This site asks a binder to cover exposed hydrophobic side chains while accommodating the positive charges beside them. The target is a bacterial AtuA-like ferredoxin-fold domain-containing protein, and the surface in question is a set of strands bearing aromatic, polar and basic residues, bordered by a short stretch of helix. All structures and outcomes here are computed predictions, and measurements could tell a different story.

Target sequence: MLLHDIAHCRAGDKGDTSTLSLFPHRDEDYDLLVREVTADRVREHLAVRGEVRRWELPNLRALQFTCHRALEGGVTTSLALDTHGKTLSSRLLAMRL

Starting nanobody (VHH): QVQLQESGGGLVQAGGSLRLSCAASRSGSSILYMNWYRQPPGMQRELVATIFDDGGTYYADSVKGRFTISRDRARNTVYLQMNSLKPEDTGVYYCNAIALSYRTGGIEDYWGQGTQVTVSS

Numbering runs sequentially along each chain and follows no antibody scheme. In the starting model, the binder's CDR1 places L32 against target K14 and T19, and Y33 against target S21 and F23. In CDR2, F52 rests on target R10 and F23, while D53 and D54 pair with target K14 and R10, respectively. CDR3 contributes the aliphatic side chains of I98, L100 and I107, and framework Y37 meets the target helix at N59 and L60. Every edit is to the binder, and each trial starts from the running best.

## Trial 1: Positions 31 and 107

The binder bearing I31M and I107Y is predicted to fall far short of the starting design. Binder I31 only grazes target K14, whereas I107 sits against target W55, Q64 and T66. The variant cannot be placed reliably, so its contacts are unknown. Tyrosine may be too large for the isoleucine's space, though this trial cannot separate the edits. Neither is kept.

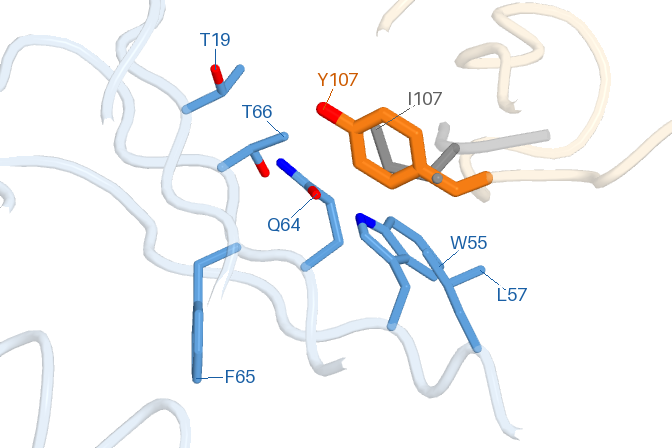
I107Y among target T19, W55, L57, Q64 and T66, with the old side chain in gray, the new one in orange and target residues in blue. Only one of the repeated predictions is pictured each time, with dashes for its possible hydrogen bonds; a bond that most other predictions lack is treated as absent in the text.

## Trial 2: Positions 56, 105 and 107

With G56D, G105M and I107W, the modelled binder appears to hold the target far less tightly. Binder G56 lies at the fringe of target R10, and G105 skims target R53, W55 and T66. No dependable pose emerges. Replacing glycines can restrict a loop, and tryptophan could crowd the space I107 fills. The starting design stays.

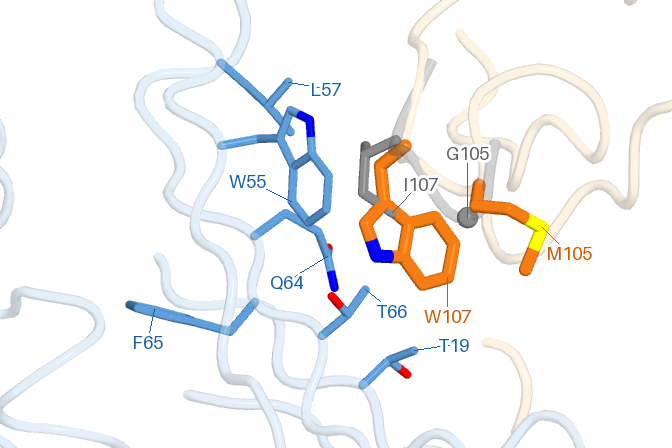
I107W and G105M, laid onto the earlier pose, with target W55, L57, Q64 and T66.

## Trial 3: Positions 30, 32 and 56

When S30P, L32H and G56L are applied, the hold on the target is expected to weaken sharply. Binder L32 originally lies against target K14 and T19, while S30 and G56 make only glancing contact. The variant has no trustworthy placement. A more polar histidine, a proline constraining CDR1 or added bulk in CDR2 could each be responsible, and all are discarded.

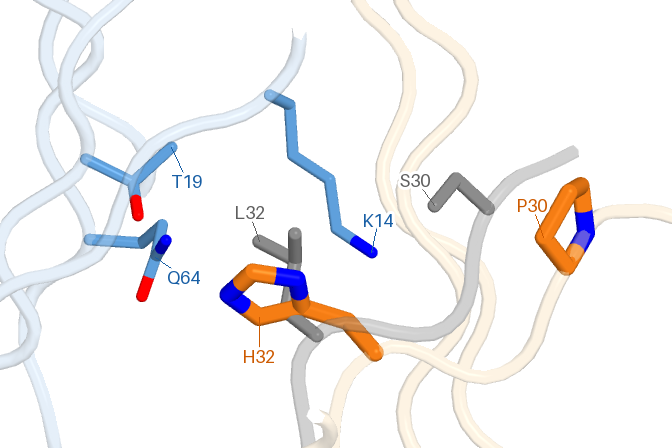
L32H and S30P beside target K14, T19 and Q64.

## Trial 4: Position 58

With Y58W, predicted binding improves. Binder Y58 leans on target H8, yet the tryptophan finds no lasting partner on the target. Elsewhere, a backbone hydrogen bond appears between binder T104 and target R53. The benefit may be indirect, since the local contacts do not explain it. Y58W enters the running best.

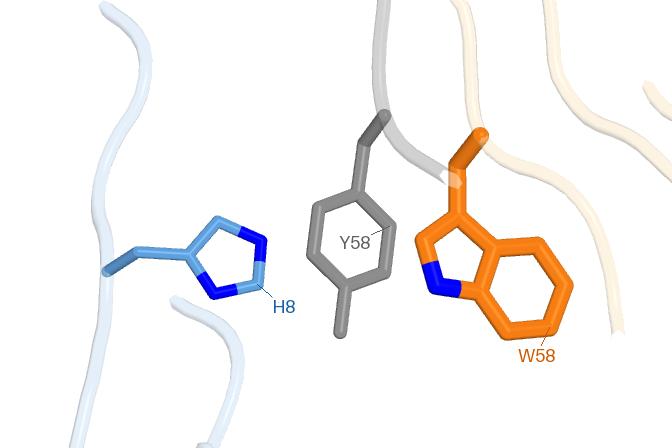
Y58W shown with target H8.

## Trial 5: Position 107

My read on I107F, from the prediction, is probably a large loss in affinity. The isoleucine's fit against target W55, Q64 and T66 gives way to an uncertain pose. This time the aromatic substitution stands alone, which suggests that a broad, rigid ring suits this spot poorly even when it is hydrophobic. The earlier tyrosine and tryptophan variants are consistent with that, and I107 stays.

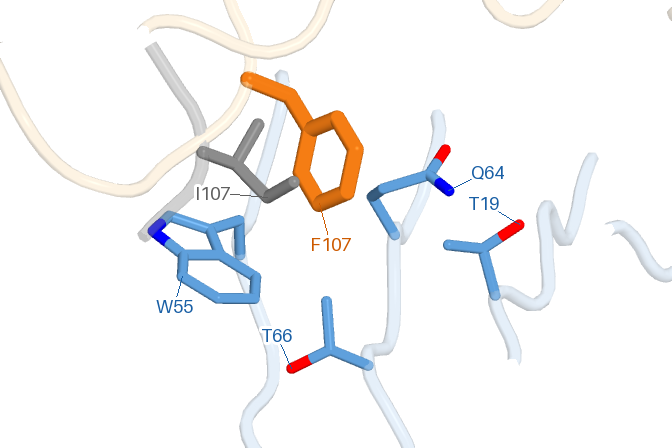
I107F among target T19, W55, Q64 and T66.

## Trial 6: Positions 32, 35 and 105

The binder bearing L32H, N35M and G105W is computed to underperform the running best by a wide margin. Binder L32 now contacts target Q64 as well as K14 and T19, while N35 brushes target L60 and G105 remains peripheral. Without a reliable new pose, lost leucine packing cannot be distinguished from crowding by the larger residues. None carries forward.

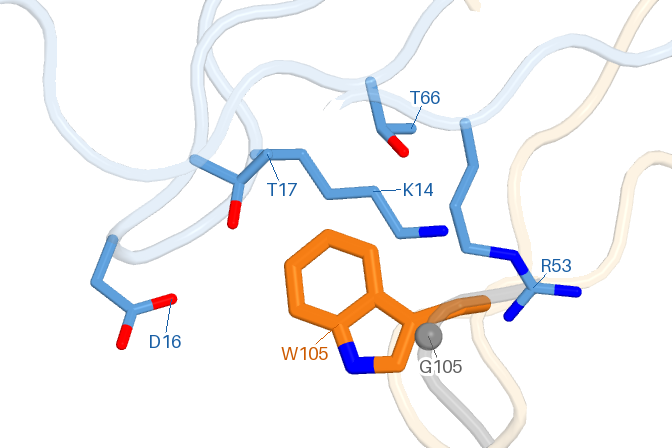
G105W with target K14, D16, T17, R53 and T66.

## Trial 7: Position 100

With L100V, the binder appears in the model to bind less tightly. Binder L100 lies along target K14, whose hydrocarbon stem offers a nonpolar surface beneath its charged tip. Valine is shorter and branches closer to the backbone, so it may fail to reach, although the variant's pose is too uncertain to show this. Leucine is retained.

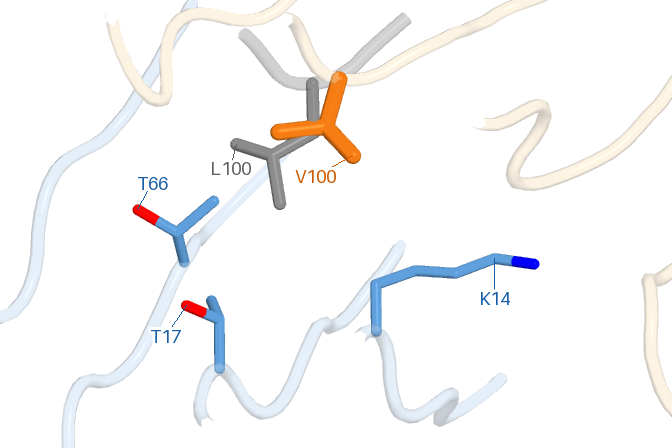
L100V near target K14, T17 and T66.

## Trial 8: Positions 106 and 109

When G106D and D109Q are applied, contact with the target is predicted to strengthen. Binder G106 hardly meets target R53 and W55, but D106 forms a salt bridge with that arginine. Binder D109 has no stable partner, whereas Q109 rests on target L57 and hydrogen-bonds to target N59.

Binder Y37 also gains a hydrogen bond to target N59, while those from binder Y33 to target Q64 and binder T104 to target R53 disappear. In effect, a negative charge moves next to a positive partner and a longer, neutral amide reaches the helix. Either could account for the gain, and both join the running best.

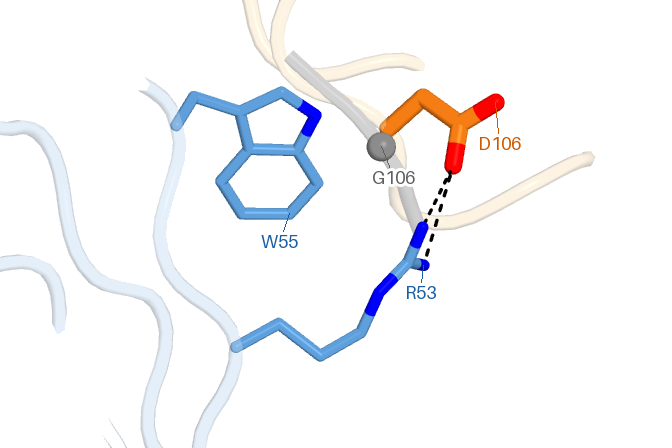
G106D beside target R53 and W55.

## Trial 9: Positions 31, 96 and 107

With I31D, N96Y and I107L, computed binding weakens greatly. Binder D31 only grazes target K14, as isoleucine does. Y96 settles against target N59 and L60, where asparagine scarcely reaches, and L107 keeps target W55 and Q64 but trades T66 for L57.

Binder Y33 gains hydrogen bonds to target S21 and Q64. However, binder L32 leaves target T19, and binder Y37 leaves target L60 and exchanges its hydrogen bond to target N59 for packing. The new contacts may come at the expense of a better overall fit. The edits are dropped.

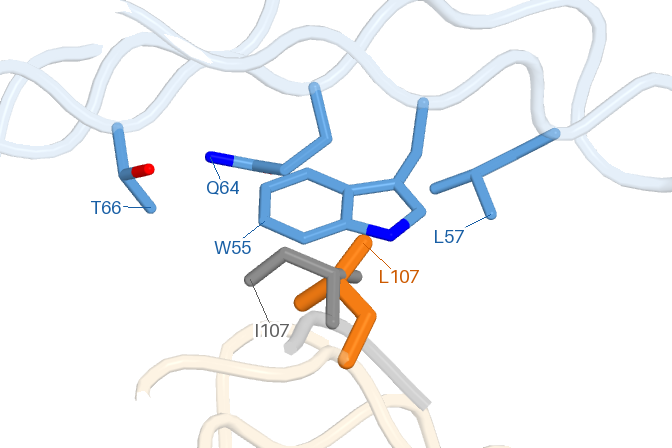
I107L among target W55, L57, Q64 and T66.

## Trial 10: Position 109

For Q109N, I read the prediction as a probable steep drop in affinity. Binder Q109 touches target L57 and hydrogen-bonds to target N59, but asparagine sustains neither interaction. Binder Y37 also loses its bond to target N59, and binder L47 leaves target L60. Since the amide is preserved and the chain is one methylene shorter, reach is the likely issue. Q109 stays.

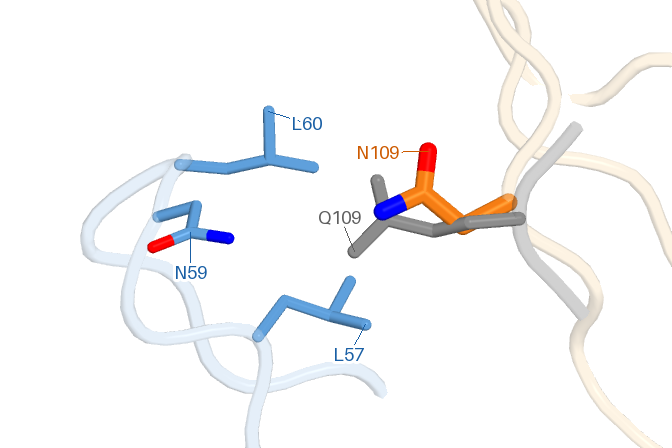
Q109N with target L57, N59 and L60.

## Trial 11: Positions 56, 98 and 109

The binder bearing G56S, I98D and Q109D is predicted to trail the running best badly. Binder G56 is marginal to the interface, but I98 covers target L57 and L60, and Q109 engages target L57 and N59. No credible pose results. Putting a charge against leucines is plausibly costly, as is giving up the glutamine, so the cause may be shared. The running best stands.

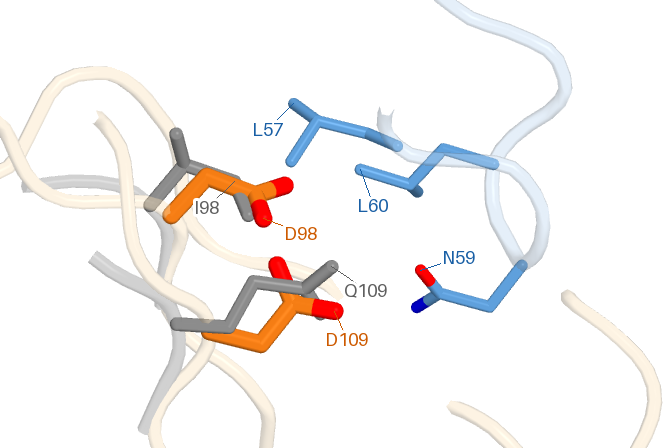
Q109D and I98D, superimposed on the earlier pose, with target L57, N59 and L60.

## Trial 12: Position 105

With G105T, the modelled binder appears to bind about as tightly as before. Where glycine skims target R53, W55 and T66, threonine lies against target H68 and hydrogen-bonds to it. The cost of taking polar groups out of water or restricting the loop may offset that contact. The edit is not adopted from this trial.

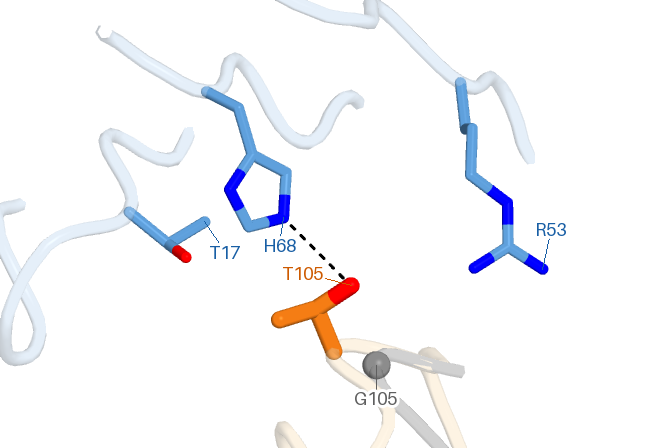
G105T near target T17, R53 and H68.

## Trial 13: Positions 33, 102 and 105

When Y33M, Y102L and G105T are applied, the interaction is expected to strengthen. Binder Y33 contacts target F23 and L60 at this stage, and methionine keeps only F23. L102 just reaches target K14, where tyrosine has no persistent contact, and T105 rests on target H68. Binder Y37 shifts its packing from target L60 to N59.

Because G105T alone makes little difference, the gain probably involves the other edits or the combination. Flexible methionine may fit the phenylalanine ring more comfortably, but no variant isolates it. All three enter the running best.

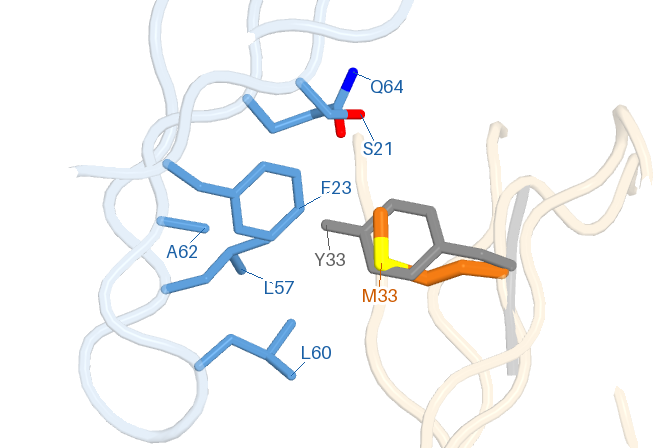
Y33M with target S21, F23, L57, L60 and Q64.

## Trial 14: Positions 35 and 54

With N35D and D54Y, predicted binding falls steeply. Binder D54 forms a salt bridge with target R10, and N35 lightly touches target L60. The variant's placement is unresolved, but tyrosine cannot supply the lost charge, and the new aspartate may sit unfavorably near the leucine. Neither edit is kept.

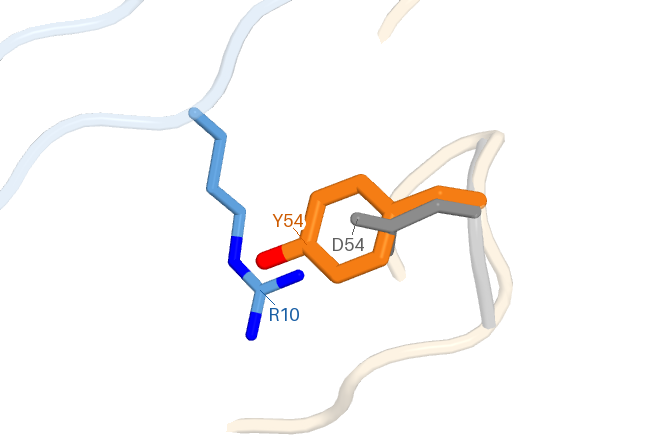
D54Y, laid onto the earlier pose, beside target R10.

## Trial 15: Position 104

My reading of the model for T104I is probably a major loss in affinity. Binder T104 makes only slight contact with target R53, and the variant yields no reliable pose, so the contacts do not explain a change this large. The threonine hydroxyl might help shape or solvate CDR3. T104 remains.

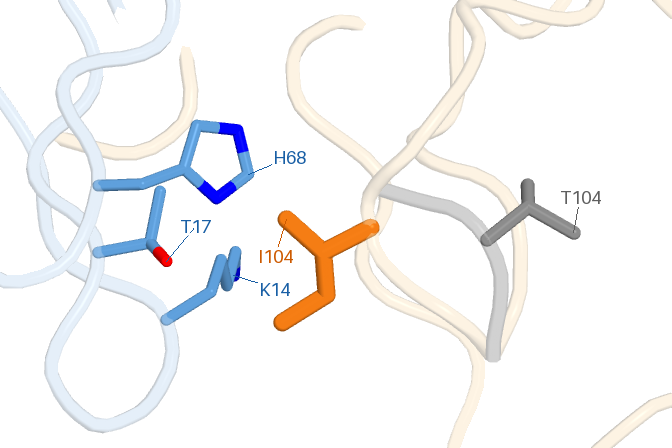
T104I with target K14, T17 and H68.

## Trial 16: Positions 102, 104 and 106

The binder bearing L102E, T104M and D106E is computed to perform far below the running best. E102 loses leucine's light touch on target K14, while M104 moves from the edge of target R53 onto target K14 and T17. E106 keeps its charge but loses the salt bridge to target R53, merely brushing target W55.

Binder L100 trades target T17 for T66, and a backbone hydrogen bond links binder T105 with target R53. Meanwhile, binder M33 and I98 leave target F23 and L57, respectively. The rearrangement seems to cost more than it returns, and the edits are set aside.

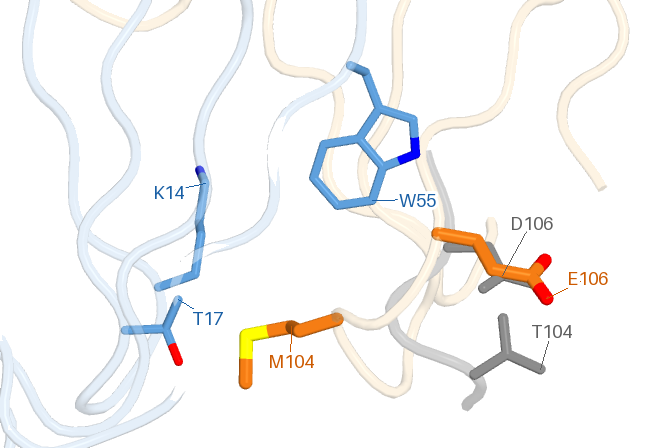
T104M and D106E with target K14, T17 and W55, the old binder laid onto the new pose.

## Trial 17: Positions 54, 104 and 106

With D54L, T104R and D106E, the binder is predicted to bind much less tightly. The edits alter the aspartates paired with target R10 and R53, and put a positive charge where binder T104 grazes target R53. Lost pairing and repulsion are both plausible, though there is no dependable pose to check. The running best is unchanged.

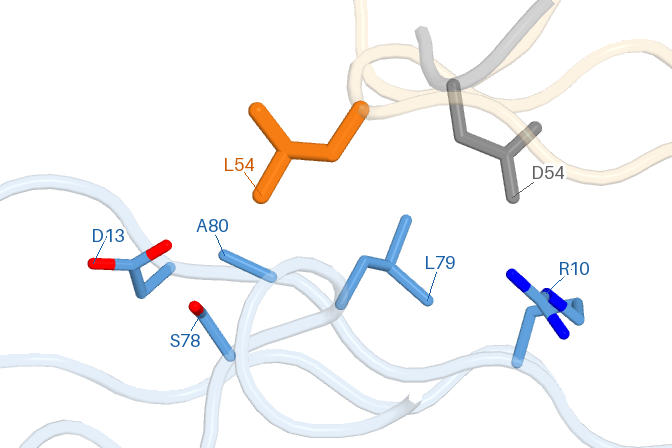
D54L near target R10, D13, S78, L79 and A80.

## Trial 18: Position 32

When L32Y is applied, the modelled interaction weakens greatly. Binder L32 nestles against target K14, T19 and Q64. Tyrosine keeps T19 and hydrogen-bonds to Q64, but loses K14. Binder Y37 gains packing on target L60 and a hydrogen bond to its backbone, and binder W111 meets target N59. These gains suggest that leucine's particular fit matters more than added contacts. L32 stays.

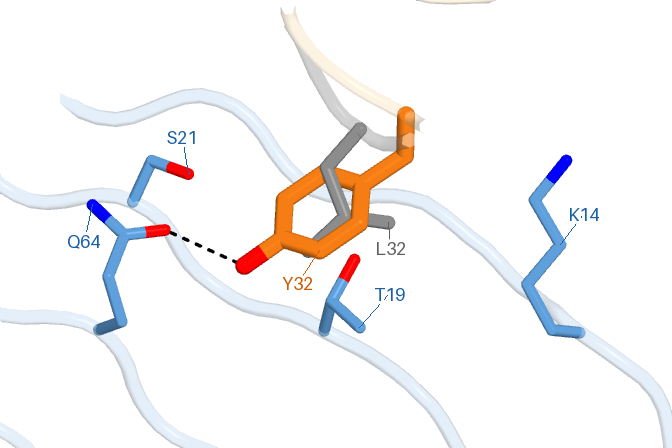
L32Y among target K14, T19, S21 and Q64.

## Trial 19: Positions 30, 54 and 100

With S30Y, D54I and L100N, computed binding drops sharply. In the running best, S30 hydrogen-bonds to target K14, D54 pairs with target R10, and L100 covers target K14 and T17. The variant cannot be positioned with confidence. Each edit changes the size, charge or polarity of a contacting residue, so any could contribute, and none is kept.

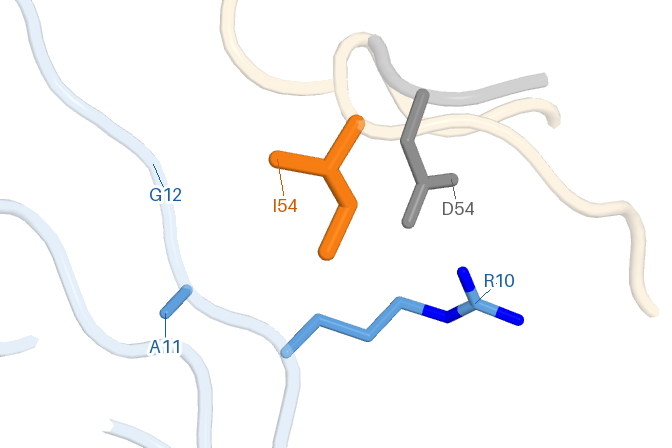
D54I, superimposed on the earlier pose, with target R10, A11 and G12.

## The resulting design

The overall best comes from trial 13 and carries Y33M, Y58W, Y102L, G105T, G106D and D109Q. It is predicted to bind far better than the start, and its interface is modelled with confidence.

Final sequence: QVQLQESGGGLVQAGGSLRLSCAASRSGSSILMMNWYRQPPGMQRELVATIFDDGGTWYADSVKGRFTISRDRARNTVYLQMNSLKPEDTGVYYCNAIALSLRTTDIEQYWGQGTQVTVSS

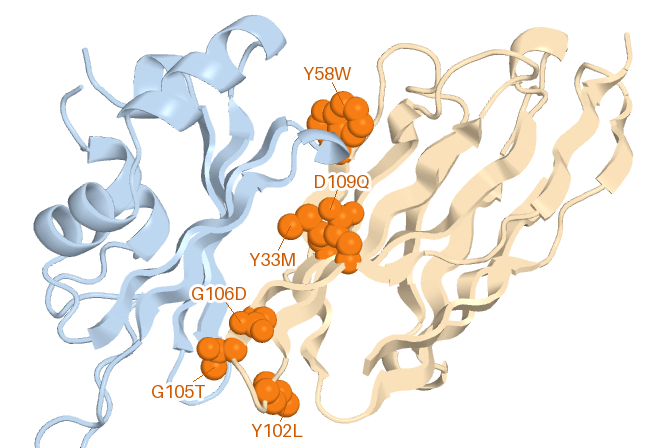
The whole final complex, with the target in pale blue, the binder in pale orange and side chains that differ from the start as orange spheres.

## What this target wants

The predictions favor aspartates facing the basic residues: binder D53 at target K14, D54 at target R10 and D106 at target R53. Binder D53 is untested, and replacements of D54 and D106 fare poorly but always accompany other edits, so their individual worth is inferred.

Between the charges, the models favor aliphatic side chains of particular shapes. Binder L32 and L100 flank target K14, I98 covers target L57 and L60, and I107 fits against target W55, Q64 and T66. Near the helix, binder position 109 prefers glutamine's reach, with packing on target L57 persisting in the final model although the hydrogen bond to target N59 does not. Binder M33 and F52 cover target F23, and framework Y37 and L47 meet the helix. Binder W58 and T104 are also favored, despite little direct contact.

The predictions argue against aromatic rings at binder positions 32 and 107, shorter side chains at 100 and 109, and isoleucine at 104. Less certainly, they also disfavor a charge at 98 or the loss of one at 54. On this surface they favor preserving side-chain length, shape and charge pairing over simply adding contacts.